User: A methionine in a loop of the anti-sigma factor antagonist stands out at the site my nanobody is modelled to cover. How does the binder sit around it?

Target: MIEFESRTTDEGVAVVRPAGRLNMVAAPRLRELLRDVVDGGTTCVVVDLSATDFIDSSGLGALIAGLKAARQAGGDLRIAQPTEQVETVLALTNLNRVLRTHDSVDAAFDGR

Starting binder: EVQLVESGGGVVQPGRSLRLSCAASGFTISSAWMHWVRQAPGKGLEWIGNIFPQGRIDYNPSLKSLVTISRDDSTNTLYLQMNSLRAEDTAIYYCARTYFDDDYDDFDEYWGKGTLVTVSS

The predicted pose of the binder on its target:
Amino acid sequence: MIEFESRTTDEGVAVVRPAGRLNMVAAPRLRELLRDVVDGGTTCVVVDLSATDFIDSSGLGALIAGLKAARQAGGDLRIAQPTEQVETVLALTNLNRVLRTHDSVDAAFDGR
Amino acid sequence: EVQLVESGGGVVQPGRSLRLSCAASGFTISSAWMHWVRQAPGKGLEWIGNIFPQGRIDYNPSLKSLVTISRDDSTNTLYLQMNSLRAEDTAIYYCARTYFDDDYDDFDEYWGKGTLVTVSS
């Protein structure tokens, strides 16, 4: 079963951390959580993928939906600490051109 | 119009094998991500696996030894081979398609109606 951790930093950045597999069963909850964060007024979002050991197109779809919502609200959604499988999937789908990736959560919005 | 039609379900004895088919129309099956998902009676959805447009296949690790996903581009059909079936494999089996458009503006998700597999002595 996948778990989600969520927090907001002192700088007003939402950090969402999925722990487990972002497959077609799990992705709808991530999509809803990201929408809720943005609708709640936090428009700069980091998805910490350090505990995400699998992602498929449904998980990617949830990330893209969150990215679109954040950008429409004037912010952005960025990826931190992707695992090897996640990096491979981002490269295979060319979504590494759209989803900015970072080595750490704290640095994801340093250069805005 | 995108359509996904699963077939091949039915009643099967434990220990037997069964192959499910998903006939796709309205799109080229190799242009999209194709998935198998199942739902046992009274349970939540369980992801079985998927196949990438480029042909890479990923499985639920708990099912990997029991299932094989394949795709026949010439008949536009997705397959799920299931072996050594057990009573707990009784479920409705769904074929699903996910797709991004060229500029990643939209994400589309389509599900078939499912096909019932009952594993029973």
């Amino acid at each position: 079963m996948i778990e989600f951790e969520s927090r907001t930093t002192d700088e007003g950045v939402a950090v969402v951390r999925p722990a487990g597999r972002l497959n077609m069963v799990a992705a709808p909850r991530l999509r809803e959580l990201l929408r809720d964060v943005v609708d709640g007024g936090t428009t700069c979002v980091v998805v910490d993928l350090s505990a995400t050991d699998f992602i498929d197109s449904s998980g990617l779809g949830a990330l893209i939906a969150g990215l679109k919502a954040a950008r429409q609200a004037g912010g952005d959604l960025r990826i931190a600490q992707p695992t090897e499988q996640v990096e491979t999937v981002l490269a295979l789908t060319n979504l590494n051109r759209v989803l900015r990736t970072h080595d750490s959560v704290d640095a994801a919005f340093d250069g805005r | 119009e995108v359509q996904l039609v699963e077939s091949g379900g039915g009643v099967v004895q434990p220990g037997r094998s069964l192959r499910l088919s998903c006939a796709a129309s309205g799109f080229t099956i190799s242009s999209a991500w194709m998935h198998w998902v199942r739902q046992a009676p009274g349970k939540g959805l369980e992801w079985i696996g998927n196949i990438f447009p480029q042909g890479r296949i990923d499985y639920n690790p708990s099912l990997k030894s029991l299932v094989t996903i394949s795709r026949d581009d010439s008949t536009n059909t997705l397959y799920l081979q299931m072996n050594s079936l057990r009573a707990e494999d009784t479920a409705i089996y769904y074929c699903a398609r996910t797709y991004f458009d060229d500029d990643y503006d939209d994400f589309d998700e389509y599900w078939g109606k499912g096909t019932l597999v009952t594993v029973s002595s």

Model: Every structure and binding outcome here is predicted, not measured. Numbering runs sequentially along each chain, without an antibody scheme.

That methionine, target Met24, is surrounded by binder His35, Val37, Ala96, Glu109 and Trp111. The binder's third variable loop, CDR3, lies along the target helix running from Ser57 past Lys68. In CDR2, binder Phe52 meets target Val89 and Leu92 on another helix.

User: For the first trial, predict what swapping binder histidine 35 to tyrosine does to target engagement.

Model: Probably weaker engagement, so the starting design remains the current lead. His35, in CDR1, rests against target Met24, whereas the tyrosine variant cannot be placed reliably. The larger ring may crowd the methionine.

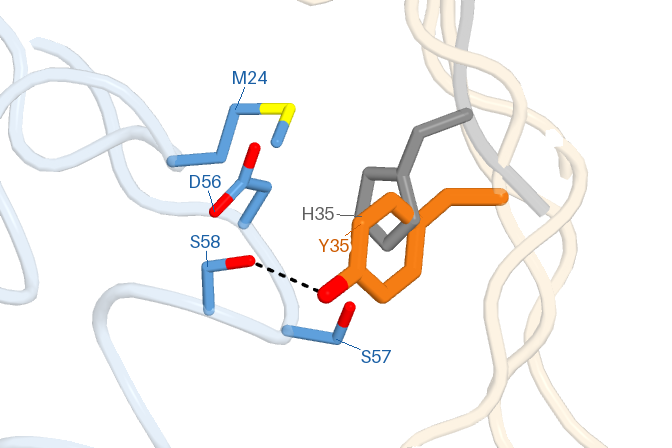
Histidine 35 to tyrosine near target Met24 and Ser57, with the old side chain gray, the new one orange and target residues blue. Here and below, any dashes link polar atoms that lie close in one sampled model; the description keeps to bonds found in a majority of the models.

User: Is this binder improved by changing aspartate 101 to serine?

Model: It appears so in the prediction, and this variant becomes the current lead. Neither residue at this CDR3 position keeps a steady contact with the target, so the contacts do not explain the gain.

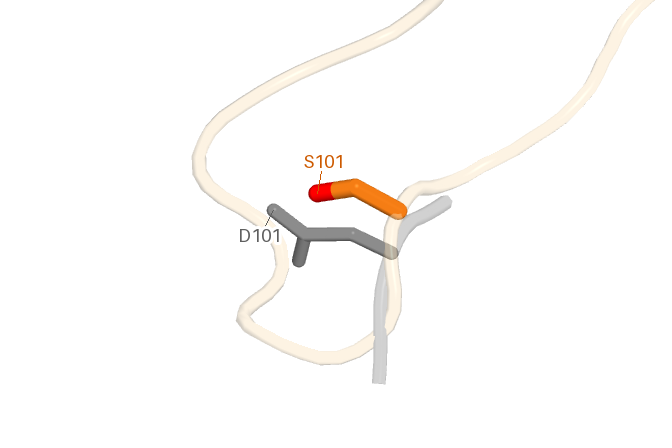
Aspartate 101 to serine, with no target residue close enough to draw.

User: Is asparagine 50 to arginine expected to enhance or reduce affinity?

Model: Expected to reduce it greatly. Asn50, in CDR2, only grazes target Phe54 and Asp56, and with arginine no dependable complex emerges. Despite the nearby aspartate, a long, charged side chain may be hard to bury here.

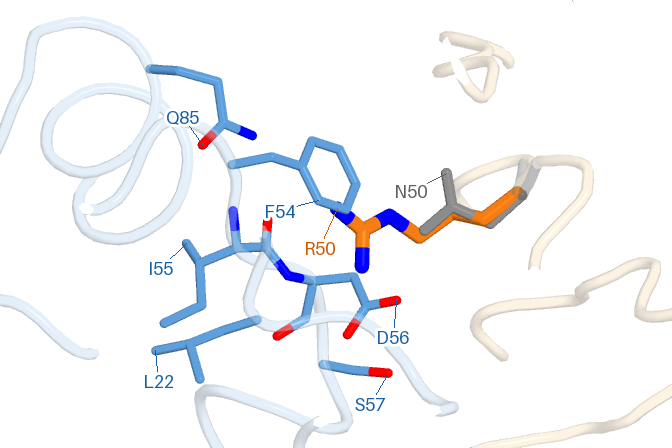
Asparagine 50 to arginine, overlaid on the earlier pose, near target Phe54, Asp56 and Ser57.

User: My colleague thinks the threonine 98 to tyrosine variant binds more poorly than the current lead. Is that true?

Model: Yes, predicted binding is far poorer. Thr98, in CDR3, touches target Met24 and hydrogen-bonds to target Ser57, while the variant has no convincing placement. Tyrosine keeps a hydroxyl, but probably carries it too far out for this small space.

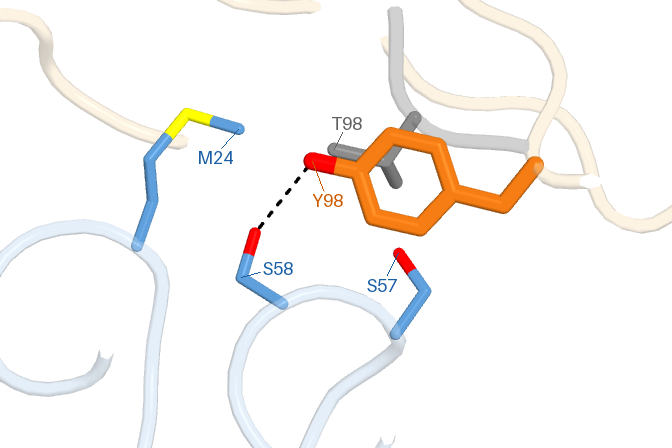
Threonine 98 to tyrosine beside target Met24, Ser57 and Ser58.

User: Does combining asparagine 50 to lysine, aspartate 58 to methionine and glutamate 109 to threonine give better affinity than the current lead has?

Model: No, poorer predicted affinity. In the lead, binder Asn50 skims target Phe54 and Asp56, binder Asp58 leans on that same phenylalanine, and binder Glu109 lies against target Met24. The variant's position is uncertain, and this trial cannot apportion the loss among the swaps.

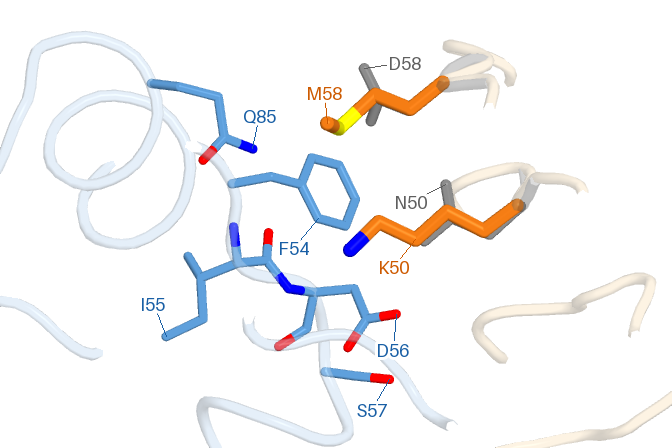
Asparagine 50 to lysine and aspartate 58 to methionine, overlaid on the earlier pose, near target Phe54 and Asp56.

User: Would alanine 96 to proline, phenylalanine 100 to leucine and phenylalanine 107 to glycine together compromise the binder's hold?

Model: Yes, the modelled hold weakens. Within CDR3, Ala96 touches target Met24, Phe100 covers target Ser57, Leu60, Gly61 and Leu95, and Phe107 meets target Ser57, Ser58 and Gly61. The variant lacks a trustworthy arrangement. Lost aromatic surface or an altered backbone could be responsible, but no swap is isolated.

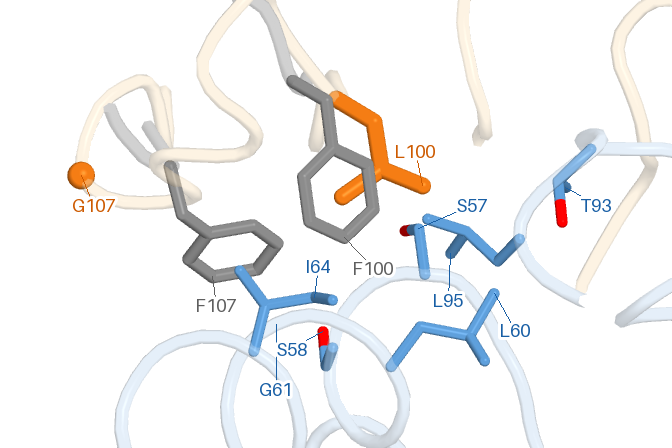
Phenylalanine 100 to leucine and phenylalanine 107 to glycine near target Ser57, Leu60 and Gly61.

User: What consequence do you predict for phenylalanine 100 to histidine alone?

Model: Probably much weaker engagement. Phenylalanine lies over target Gly61 and against Leu60 and Leu95, whereas the histidine variant finds no reliable fit. Glycine leaves a flat spot on a helix, and this one, bordered by leucines, probably suits a nonpolar ring better than a polar one.

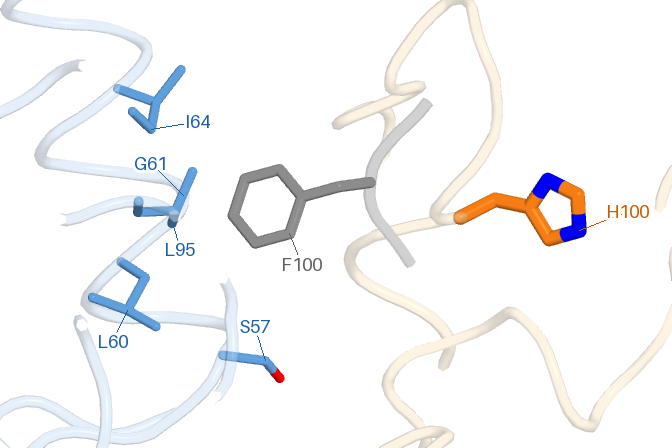
Phenylalanine 100 to histidine beside target Leu60, Gly61 and Leu95.

User: Is the binder improved by glutamate 109 to methionine?

Model: It appears not; predicted binding worsens sharply. Glu109, late in CDR3, borders target Met24, and the variant cannot be positioned with confidence. A hydrophobic neighbor might seem to suit Met24, so the contacts leave this loss unexplained.

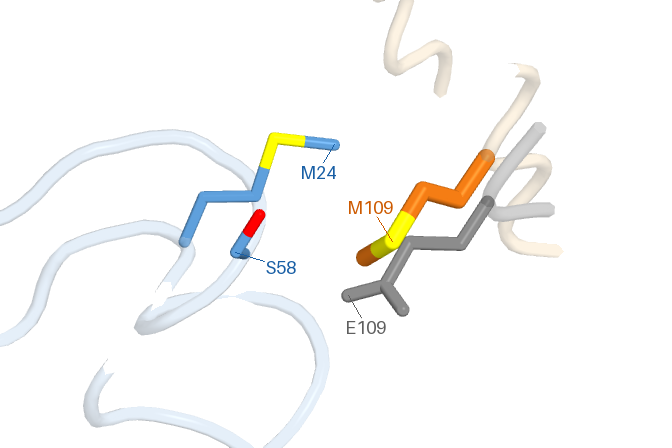
Glutamate 109 to methionine near target Met24 and Ser58.

User: With Ser101 now in the binder, is histidine 35 to tyrosine expected to enhance or reduce affinity?

Model: Expected to reduce it, this time by a large margin. His35 still adjoins target Met24 in the lead, and tyrosine again leaves the complex ill defined, consistent with limited room.

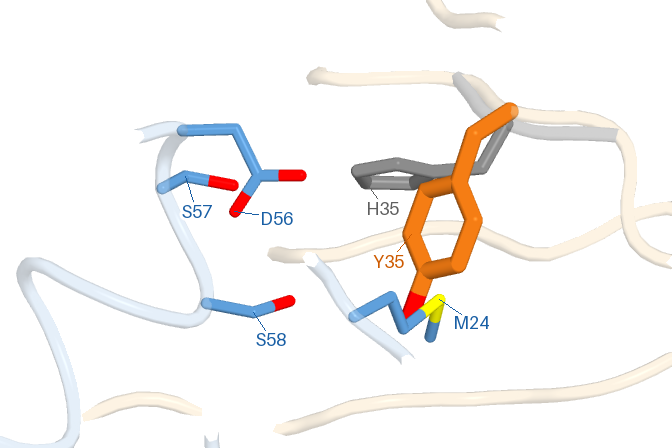
Histidine 35 to tyrosine, overlaid on the earlier pose, near target Met24, Asp56 and Ser57.

User: Is my colleague right that aspartate 105 to tryptophan makes binding poorer than the current lead's?

Model: No, it is predicted to bind more strongly, and Trp105 joins Ser101 in the lead. This CDR3 position trades a salt bridge with target Lys68 for packing against Leu67 and Lys68, while binder Thr98 loses its packing against target Met24. Covering the leucine and the lysine's hydrocarbon stem may be worth more than the charge pair.

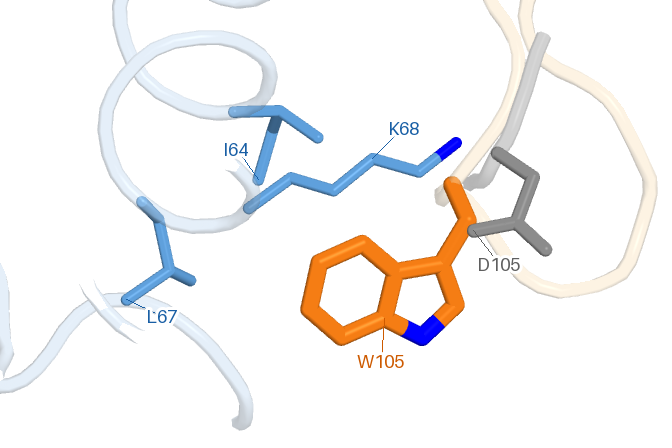
Aspartate 105 to tryptophan beside target Ile64, Leu67 and Lys68.

User: Does arginine 56 to phenylalanine give the binder better affinity?

Model: No, poorer computed affinity. Arg56, in CDR2, brushes target Gln85, Thr88 and Leu92, and phenylalanine settles against that leucine. The contacts do not account for the decline, but they show that added hydrophobic packing need not help.

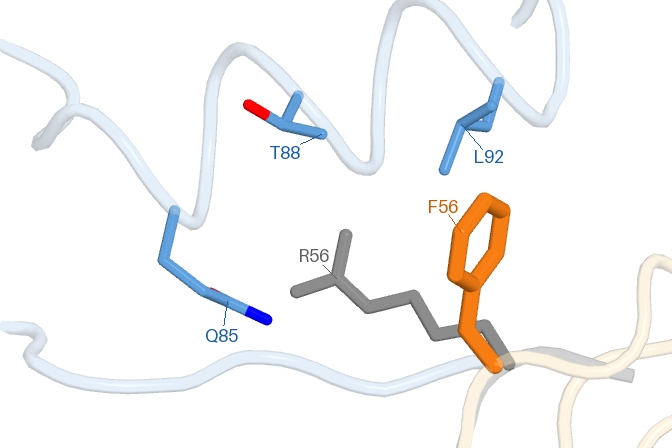
Arginine 56 to phenylalanine near target Gln85, Thr88 and Leu92.

User: Would phenylalanine 52 to tryptophan likely compromise the hold?

Model: Unlikely; the modelled hold tightens greatly, and the swap is carried forward. In the preceding lead, Phe52 reaches only target Val89, whereas tryptophan spans Val89, Leu92 and Thr93. The broader ring seems to cover this largely nonpolar helix face better, even though binder Trp33 loses touch with target Asp56.

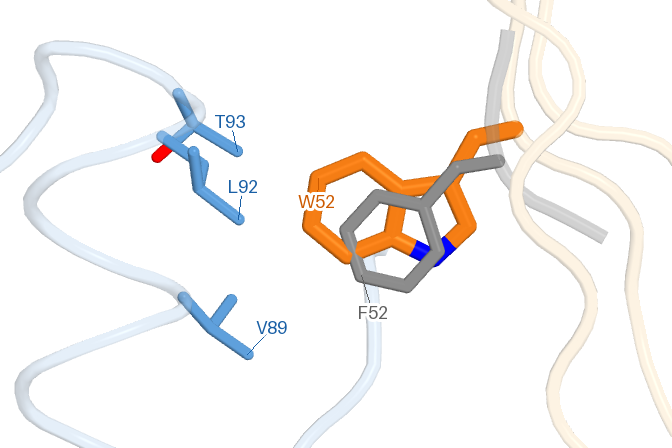
Phenylalanine 52 to tryptophan beside target Val89, Leu92 and Thr93.

User: Predict the consequence of asparagine 50 to lysine on its own.

Model: Probably far weaker engagement. Asn50 lightly touches target Asp56, and the lysine variant has no credible placement. Like arginine, lysine may bring a charge that costs more to bury than the aspartate can repay.

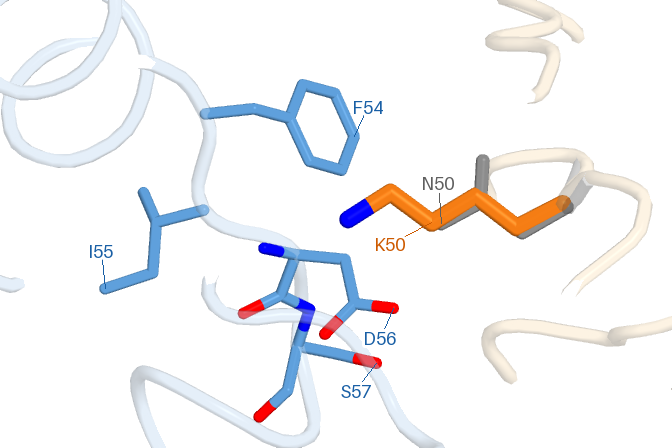
Asparagine 50 to lysine, overlaid on the earlier pose, near target Phe54 and Asp56.

User: Is the binder improved by histidine 35 to tryptophan?

Model: It appears not; computed binding is much worse. In the current lead, His35 both touches target Met24 and hydrogen-bonds to target Ser57. Tryptophan gives no dependable complex and, like tyrosine, is probably too bulky for that role.

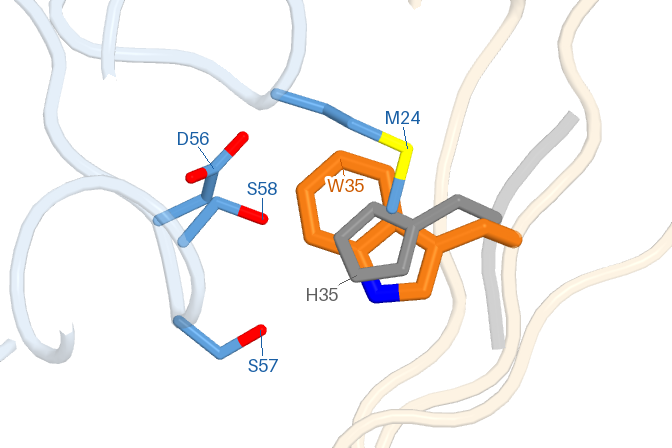
Histidine 35 to tryptophan near target Met24, Asp56 and Ser57.

User: Should I expect phenylalanine 100 to tyrosine to enhance or reduce affinity?

Model: Expect a large reduction. Tyrosine still meets target Ser57, Leu60 and Gly61, and adds hydrogen bonds to the backbone of Ser57 and Gly61, but loses target Leu95. Together with the histidine result, this suggests that the patch disfavors polar groups even when they find partners.

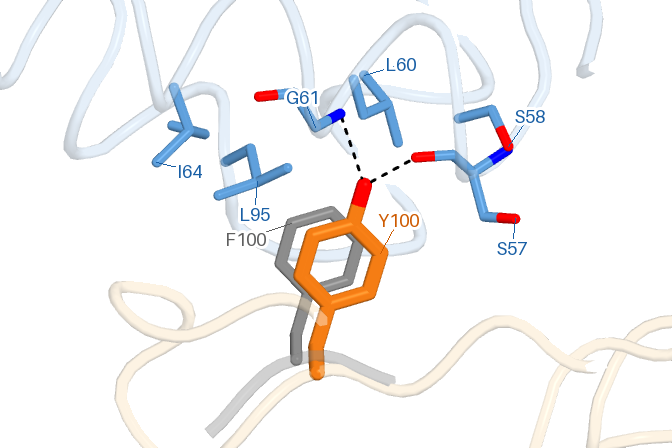
Phenylalanine 100 to tyrosine beside target Ser57, Leu60, Gly61 and Leu95.

User: My colleague expects poorer binding from combining isoleucine 29 to phenylalanine, asparagine 50 to tyrosine and phenylalanine 107 to tyrosine. Do you agree?

Model: No, predicted binding is stronger, and all three enter the current lead. Position 29, in CDR1, has no lasting target contact before or after. Tyr50 lies against target Asp56 and Ser57, where asparagine only grazes Asp56. Tyr107 keeps target Ser58 and Gly61, exchanges Ser57 for Arg31, and adds a hydrogen bond to Ser58.

Elsewhere, binder Trp47 gains target Asp56 and binder Trp105 gains target Val98. No single swap can take the credit, though tyrosine's fit at 50 suggests that size alone does not explain the arginine and lysine results.

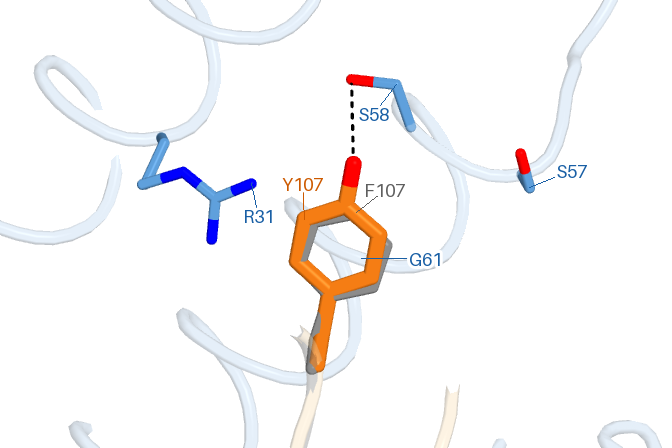
Phenylalanine 107 to tyrosine near target Arg31, Ser57, Ser58 and Gly61.

User: Does tryptophan 105 to tyrosine give better affinity than this lead has?

Model: No, about equal predicted affinity, so Trp105 stays. Tryptophan touches target Leu67, Lys68, Arg71 and Val98, and its backbone hydrogen-bonds to Lys68. Tyrosine retains only the packing against Lys68, which suggests that the wider reach adds little.

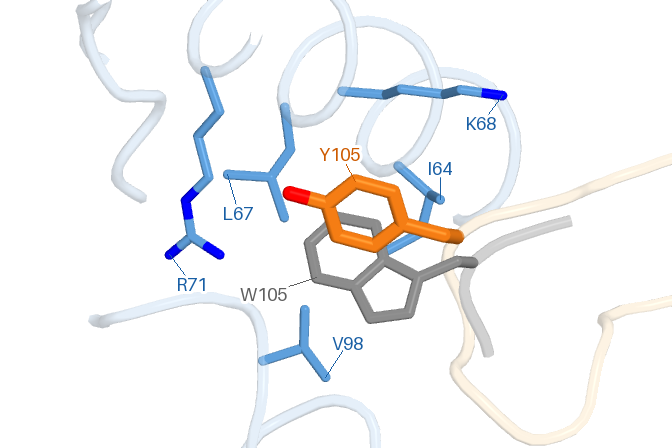
Tryptophan 105 to tyrosine near target Leu67, Lys68, Arg71 and Val98.

User: Would tryptophan 105 to methionine compromise the hold?

Model: Unlikely; the modelled hold stays about the same, and the lead is unchanged. Methionine gives up target Arg71 and Val98 but keeps Leu67, Lys68 and the backbone hydrogen bond. A sizeable uncharged side chain seems sufficient, aromatic or not.

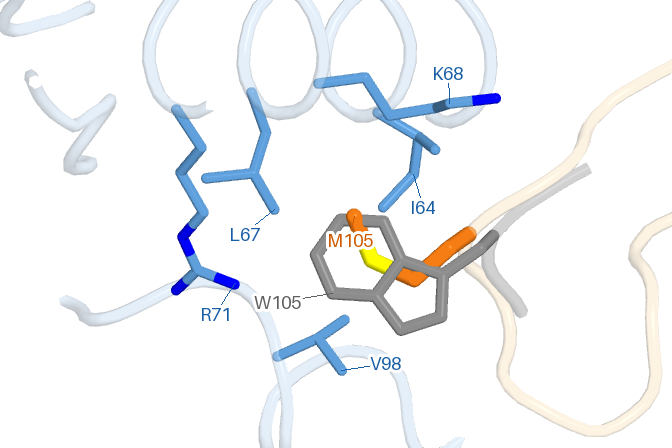
Tryptophan 105 to methionine near target Leu67, Lys68, Arg71 and Val98.

User: What do you predict for changing tryptophan 52 to phenylalanine in the current lead?

Model: Probably much weaker engagement. The smaller ring keeps target Leu92 and Thr93 but loses Val89. Binder Trp47 also loses its packing against target Met24 and Asp56, and binder Tyr50 loses target Ser57, although binder Trp33 regains target Asp56. Tryptophan may therefore both span the helix face and help seat its neighbors.

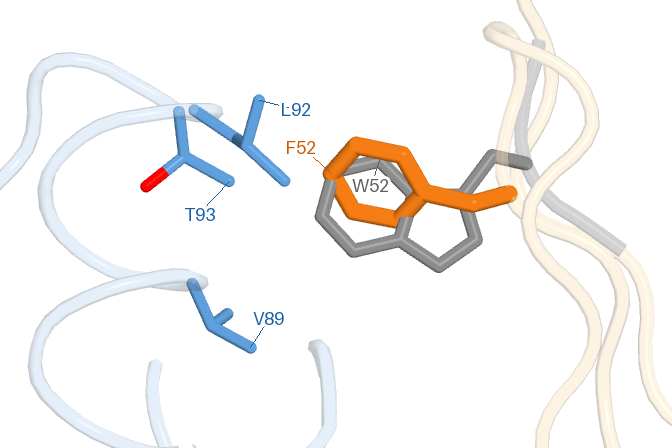
Tryptophan 52 to phenylalanine beside target Val89, Leu92 and Thr93.

User: Which design comes out best, and what does this target want from a binder?

Model: The best design is: EVQLVESGGGVVQPGRSLRLSCAASGFTFSSAWMHWVRQAPGKGLEWIGYIWPQGRIDYNPSLKSLVTISRDDSTNTLYLQMNSLRAEDTAIYYCARTYFSDDYWDYDEYWGKGTLVTVSS

It carries Phe29, Tyr50, Trp52, Ser101, Trp105 and Tyr107. Its interface is confidently modelled, and it is predicted to bind far better than the starting design.

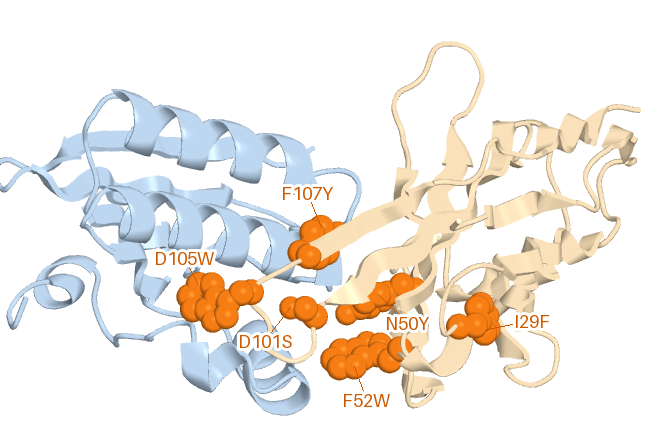
The whole final complex, with the target pale blue, the binder pale orange and side chains that differ from the start as orange spheres.

The predictions favor keeping the binder's enclosure of target Met24, formed by His35, Trp47, Ala96, Thr98, Glu109 and Trp111. Positions 35 and 98 appear to need compact side chains that hydrogen-bond to target Ser57.

On the helices, they favor a broad tryptophan at binder position 52 across target Val89, Leu92 and Thr93, a preference seen in both directions, and a nonpolar phenylalanine at 100 over target Leu60, Gly61 and Leu95. Binder position 105 is more permissive, accepting tryptophan, tyrosine or methionine against target Lys68. Binder Ser101 is favored without an evident contact, while Phe29, Tyr50 and Tyr107 are supported only as a group.

In the binder, the predictions argue against larger rings at 35 or 98, positive charge at 50, phenylalanine at 56, polar rings at 100 and methionine at 109.